Interviewer: The target is a bacterial glycosyltransferase family 2 protein, with this sequence: MMKNQPLVSIITPFLNTETFIREAIESVLIQSYENWELLLVDDGSTDGSTAIAQEYASLYPEKVHYLDHDGHQNCGKSTSRNLGISKAKGKYIAFLDADDVFLPQKLEQQVAILESQPETGTGYGAHSTLA

The starting minibinder is: QSSENFMIAKIDGKLYVVEGNKIKPVTIEKVDEGYQLTIDDDDDDDDDDDYKTLTLTKEQLEILLR

Backbone model:
């Protein structure tokens, strides 16, 4: 594993999104940035969403994780998102709605922005014209 | 619709959010139910509802700050 490629945890709560969730998951699989985990948090779905999410978790067991509430309960979007947060292992946390998609370079671009922050411990700041 | 598509990062013990190509600090307030994280919108573009809030327990907040 590359030491300078921090892990991004992507949290996707879902409820009854069988017509959208596959496309959302596929948008993560094609990311140019490779060091991610996807936490699919089922909020008590009664449609095909559960089967789709579990299918991807089975196909990519190292990176895609299916999470559920006790008893397959509907606990609300905020509670489901917070369950994902509690299981996340990444330095960065990203949120993807189950009816939306990431563009292929989203994670790469946003991680690059975050990694360029001046917390590097250097004396940078007084000499803005230096390379 | 897509108001939930953002990234949270811990940098040097502080929380930030990335939306598009902008980095914004996260405001944390202690509330009766735990802690409420609010994303400041320093771009005063208009009065659209760009506020993102998470209400977390102390334990959940500590996971984000870990």
């Amino acid at each position: 594993m590359m030491k300078n490629q921090p892990l991004v945890s992507i949290i996707t709560p879902f409820l009854n999104t069988e017509t959208f969730i596959r496309e959302a998951i596929e948008s993560v699989l094609i990311q140019s940035y490779e060091n991610w985990e996807l936490l699919l948090v089922d909020d008590g779905s009664t449609d095909g969403s559960t089967a789709i999410a579990q299918e991807y978790a089975s196909l990519y067991p190292e990176k895609v994780h299916y999470l559920d509430h006790d008893g397959h309960q509907n606990c609300g979007k905020s509670t489901s998102r917070n369950l994902g947060i509690s299981k996340a292992k990444g330095k960065y946390i990203a949120f993807l709605d189950a009816d939306d998609v990431f563009l292929p370079q989203k994670l790469e671009q946003q991680v690059a922005i975050l990694e360029s922050q001046p917390e590097t411990g250097t004396g940078y700041g007084a000499h803005s014209t230096l390379a | 619709q897509s108001s939930e598509n953002f990234m949270i990062a811990k940098i040097d013990g502080k929380l930030y959010v990335v939306e598009g190509n902008k980095i914004k600090p996260v405001t944390i307030e202690k509330v009766d139910e735990g802690y409420q994280l609010t994303i400041d919108d320093d771009d005063d573009d208009d009065d659209d509802d760009d506020y993102k809030t998470l209400t977390l327990t102390k334990e959940q907040l500590e996971i984000l700050l870990r």

Designer: Every structure and every effect on binding discussed here is a computed prediction, not a measurement.

Interviewer: What does Q1M do to the binder?

Designer: It leaves predicted binding about the same. Q1 only grazes the target's D97 and D99, and methionine finds no lasting contact, although binder N5 now meets target F102. The starting design remains the parent.

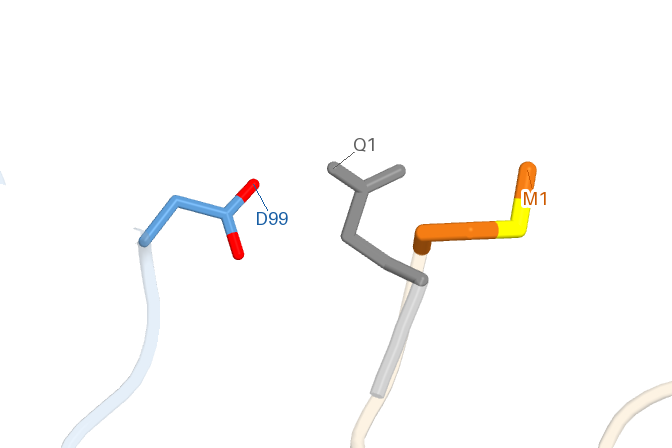
Q1M near target D99, with the old side chain gray, the new one orange and the target blue. Each close-up shows one of several predicted models, with close polar atoms joined by dashes; a bond that most other predictions lack is treated as absent in the text.

Interviewer: And N5G/V18I?

Designer: This variant is predicted to improve binding and becomes the parent. I18 keeps valine's contacts with target Q110 and L114 and also reaches I113, plausibly through its extra carbon. Position 5, in the first strand, touches the target only lightly either way. Neither substitution can be credited alone.

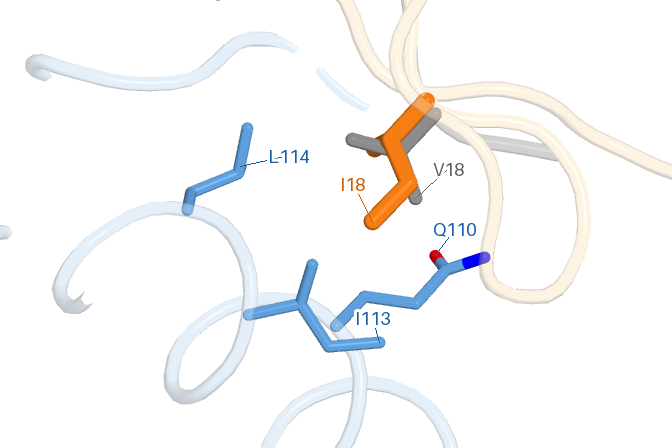
V18I beside target Q110, I113 and L114.

Interviewer: What about M7E/I8Q/E19P?

Designer: That is predicted to destabilize the complex severely, leaving no reliable placement, so the parent stays. In the parent, M7 lies against target Y92, A94 and L114, while I8 pairs its backbone with I93 and rests on F95. Polar side chains probably suit that hydrophobic surface poorly, though the loop proline may contribute.

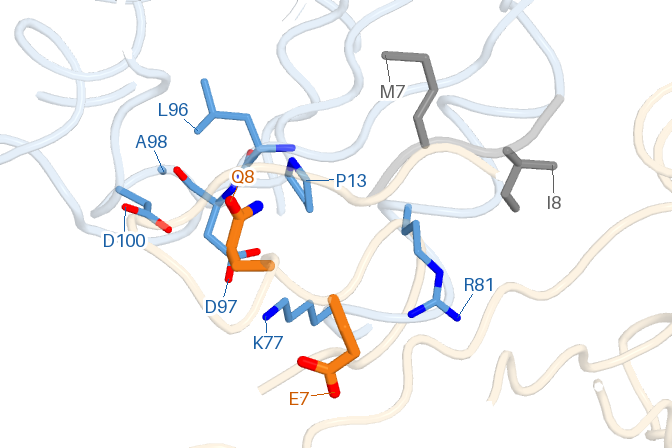
M7E and I8Q laid onto the parent's pose, with target residues including R81, L96 and D97.

Interviewer: How does S3L fare?

Designer: It is predicted to stabilize the complex and is carried forward. Serine merely brushes target D97 and D100, whereas leucine settles against R81 and F95, likely covering nonpolar surface. Binder S2 gains a hydrogen bond to D97, although F6 loses its packing against F95.

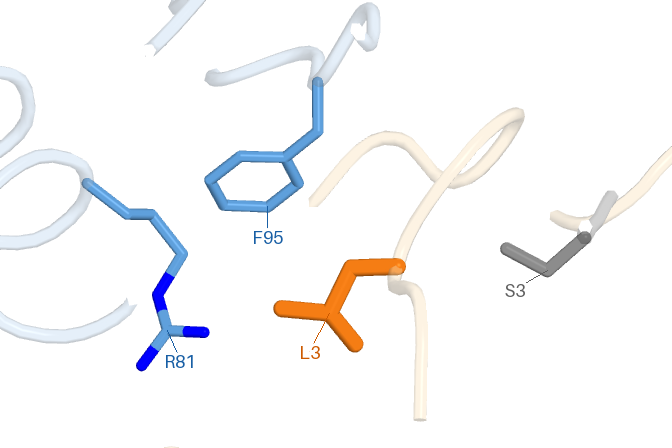
S3L with target R81 and F95, the old binder laid onto the new pose.

Interviewer: What happens with L3A/A9S/L56M?

Designer: Binding is predicted to be greatly impaired, and the parent is kept. Alanine gives up leucine's contacts with target R81 and F95, and binder S2 loses its bond to D97. Positions 9 and 56 keep their partners, making L3A the likeliest cause, though it isn't isolated.

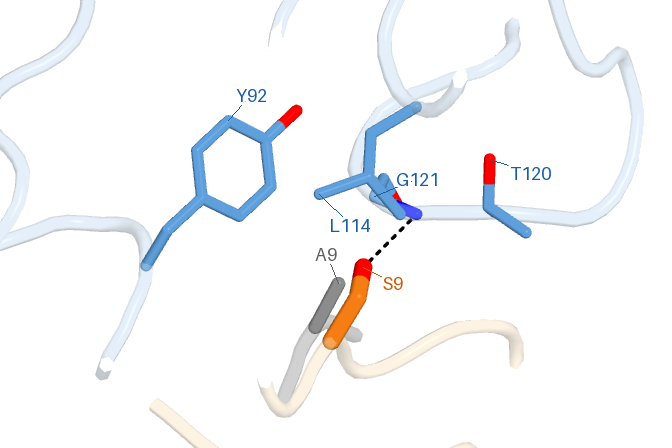
A9S with target Y92, L114, T120 and G121.

Interviewer: And L54R?

Designer: The prediction is a strongly destabilized complex with no dependable pose, so we discard it. L54, in the binder's fifth strand, leans on target R81. Arginine would bring positive charge against positive charge where a hydrophobic contact had been.

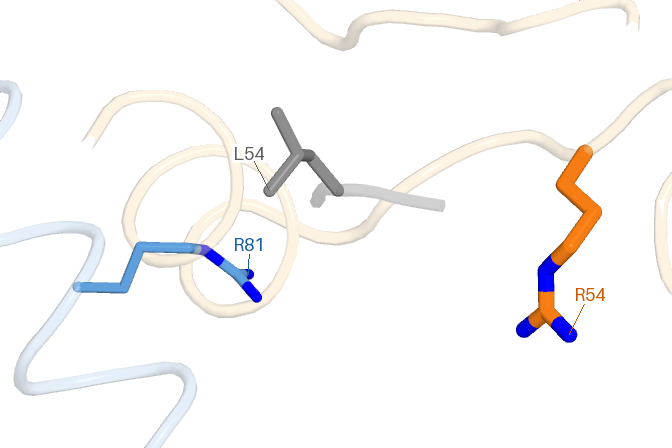
L54R laid onto the parent's pose, beside target R81.

Interviewer: What does A9G do?

Designer: It is predicted to improve binding, giving a new parent. Alanine's packing against target Y92 and L114 fades to light contact with K91 and Y92. However, binder M7 now reaches V8 and L107, and G5's backbone bonds to Q110. Removing the methyl may let the strand seat better.

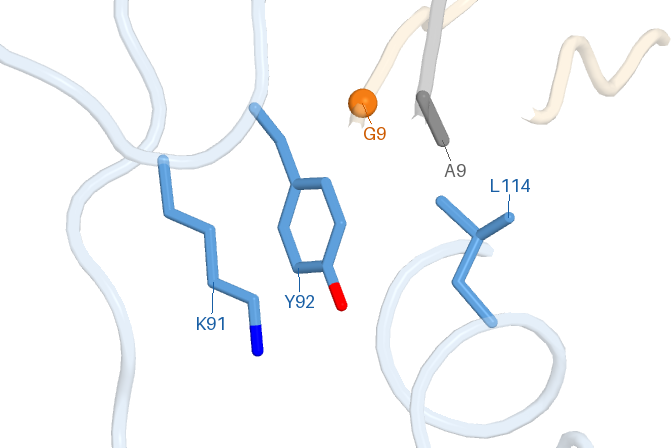
A9G with target K91, Y92 and L114.

Interviewer: How about M7N/I18T?

Designer: Together they are predicted to impair binding drastically, with no trustworthy pose, and are dropped. M7 nestles among target V8, Y92, A94, L107, Q110, V111 and L114, with I18 covering Q110, I113 and L114. Smaller, more polar replacements presumably leave this largely hydrophobic patch poorly filled.

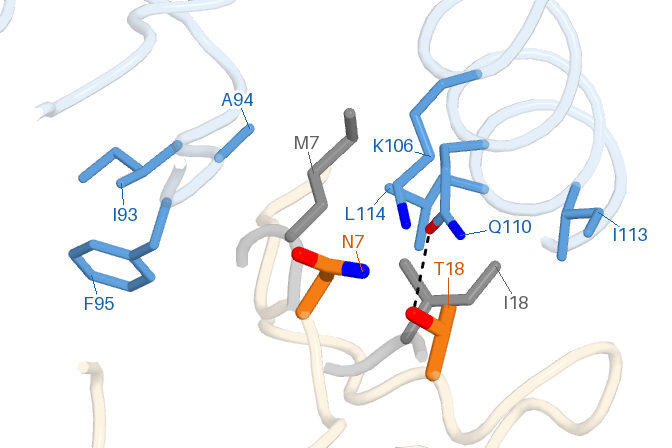
M7N and I18T with target residues including A94, Q110, I113 and L114.

Interviewer: And G5I?

Designer: A large predicted destabilization rules it out. The parent's G5 pairs its backbone with target F95 and also bonds to K106 and Q110. With isoleucine those bonds vanish, the binder shifts, and its L3 leaves F95. Since asparagine also made little contact here, close approach seems to need minimal bulk.

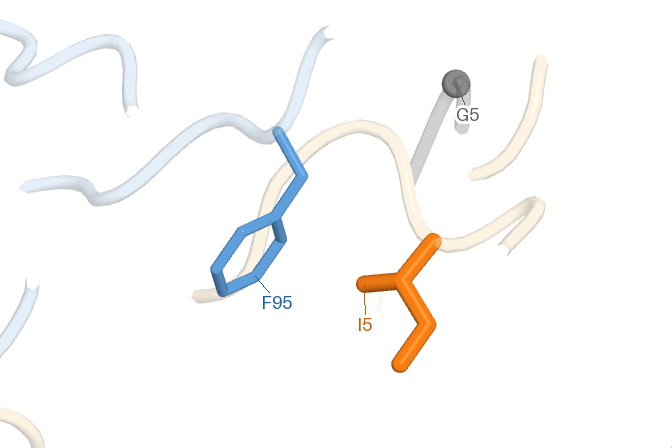
G5I near target F95, the old binder laid onto the new pose.

Interviewer: What comes of M7T?

Designer: It is predicted to impair binding, so methionine stays. Threonine keeps target A94 and hydrogen-bonds to Q110, but loses the rest of the pocket. A polar bond apparently cannot replace a long nonpolar side chain, consistent with the glutamate and asparagine variants.

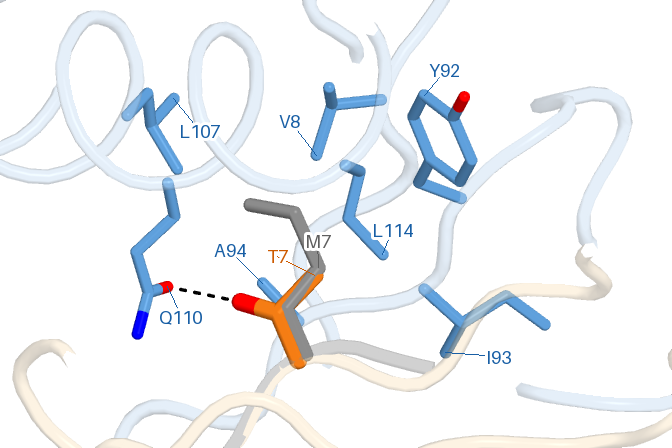
M7T with target residues including V8, Y92, A94, L107 and Q110.

Interviewer: What about E19R/D42R?

Designer: This pair is predicted to stabilize the complex and joins the parent. Position 19 still just skims target Q110, and position 42 has no stable partner. Binder D12 is no longer close to the like-charged target E119, and the very acidic binder becomes less negative, but the contacts offer no clear explanation.

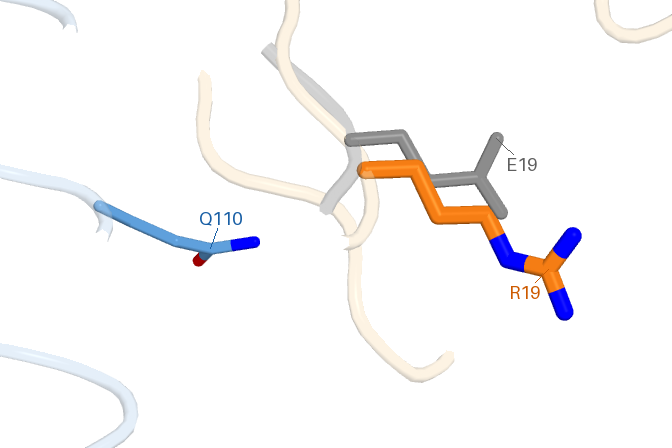
E19R near target Q110.

Interviewer: And S2T/G20P?

Designer: These are predicted to impair binding sharply and are rejected. Binder position 2 loses its hydrogen bond to target D97, position 20 loses its backbone bond to Q110, and the pose moves. Proline lacks an amide hydrogen and could distort the loop, but either substitution may be responsible.

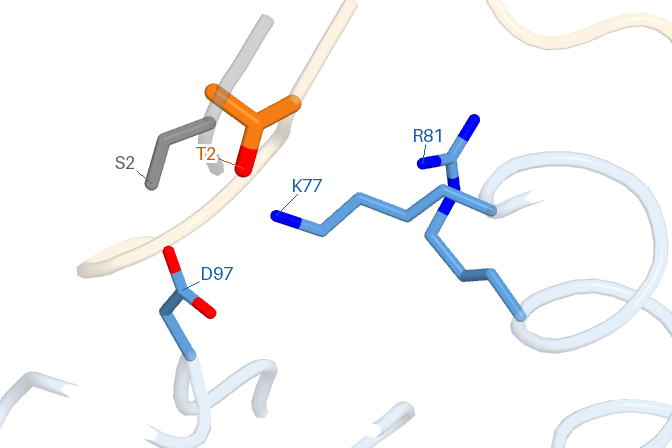
S2T with target K77, R81 and D97.

Interviewer: How does Q60Y/L64T turn out?

Designer: The complex is predicted to be greatly destabilized, without a credible pose, so the parent stands. In the binder's helix, Q60 hydrogen-bonds to target S86 and the N82 backbone, while L64 contacts I93. Tyrosine may be too bulky for those bonds, and threonine too short to reach I93.

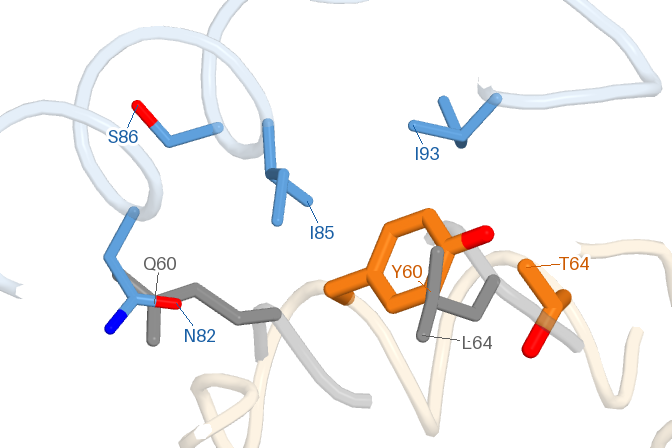
Q60Y and L64T with target N82, I85, S86 and I93.

Interviewer: And F6Y/Q60R?

Designer: That variant is predicted to impair binding heavily and isn't kept. Y6 preserves the backbone pairing with target F95. R60 still bonds to N82's backbone, but only packs against S86, losing that hydrogen bond. Binder M7 also loses A94 and L107, suggesting a wider disturbance.

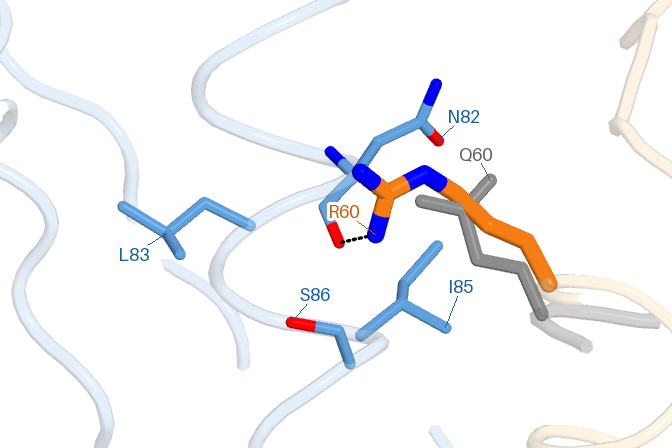
Q60R with target N82, L83, I85 and S86.

Interviewer: What does R19N/G20N do?

Designer: Predicted binding is essentially unchanged, and so is the parent. Position 19 remains at the edge of target Q110. N20 gives up glycine's backbone bond to it, while binder N21 gains contact with I113, so that bond appears dispensable here.

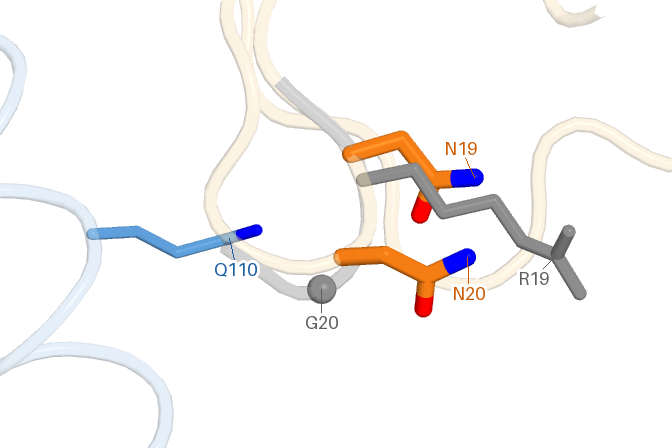
R19N and G20N near target Q110.

Interviewer: What about I63W?

Designer: It is predicted to destabilize the complex badly, with no convincing placement, and isoleucine stays. I63 sits against target S86, where the binder's helix probably has no room for a broad indole ring.

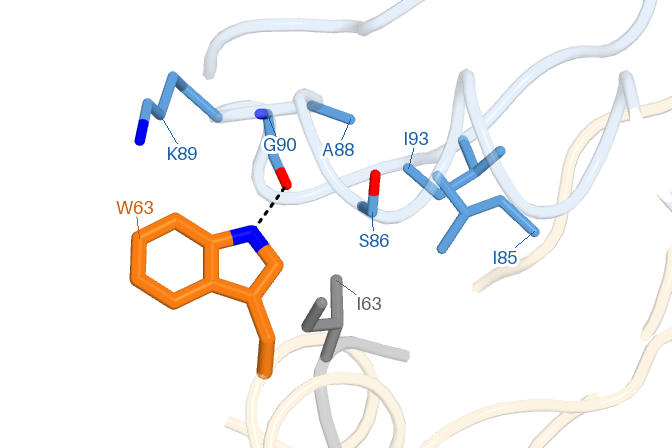
I63W with target residues including I85, S86 and K89.

Interviewer: And E4S/F6Y/K10L?

Designer: Binding is predicted to improve, making this the parent. E4 sat close to the acidic target residues D97 and D100. Serine removes that charge, keeps the bond to D97's backbone and adds one to D100. That is the likeliest explanation, though unisolated, since positions 6 and 10 keep their contacts. Tyrosine's presence here also points toward Q60R as the problem in F6Y/Q60R.

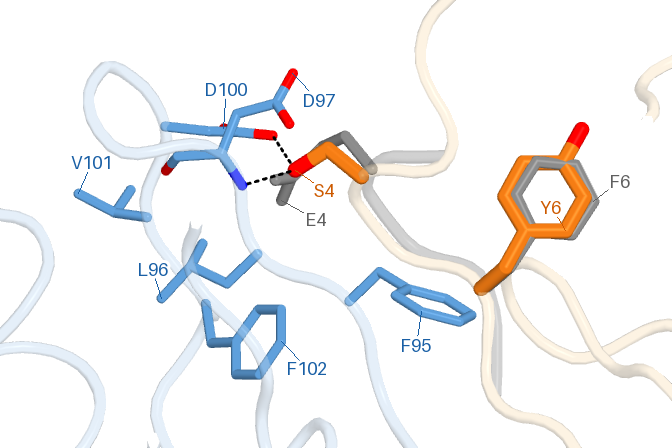
E4S and F6Y with target residues including F95, D97 and D100.

Interviewer: How does K24L fare?

Designer: It makes no appreciable difference to predicted binding and isn't adopted. Neither side chain at this loop position keeps contact with the target.

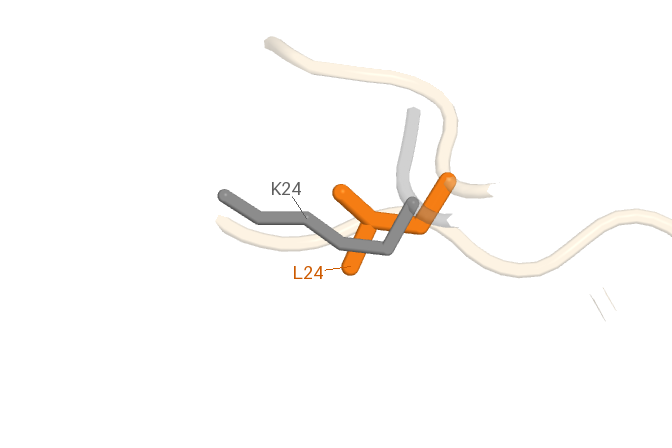
K24L, with no target residue close enough to be drawn.

Interviewer: Which design is best overall?

Designer: The one carrying S3L/E4S/N5G/F6Y/A9G/K10L/V18I/E19R/D42R. It has a confidently modelled interface and is predicted to bind far better than the start.

Its sequence is: QSLSGYMIGLIDGKLYVIRGNKIKPVTIEKVDEGYQLTIDDRDDDDDDDDYKTLTLTKEQLEILLR

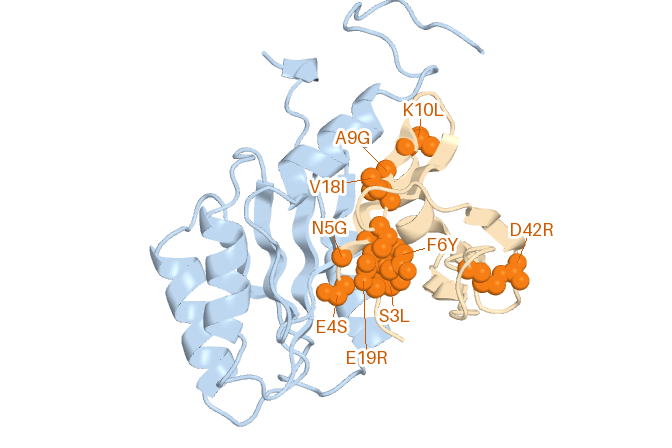
The final complex, target pale blue and binder pale orange, with side chains that differ from the start as orange spheres.

Interviewer: What does this target want from a binder?

Designer: The predictions favor a strand whose backbone, at binder positions 5, 6 and 8, pairs with target F95 and I93, with glycine at 5 and 9. They favor a long hydrophobic side chain like M7 in the pocket around target A94, L107 and L114, supported by binder I8 on F95 and I18 on I113 and L114.

Binder L3 and L54 should stay nonpolar against target R81, while small, neutral hydrogen bonders at 2 and 4 suit target D97 and D100. In the helix, the predictions favor keeping Q60 for its bond to target S86, and aliphatic I63 and L64 against target I85 and its neighbours.

They argue against polar side chains at binder position 7, bulk at 5 or 63, and positive charge at 54. More tentatively, avoid an acid at 4, proline at 19 or 20, and larger residues at 60.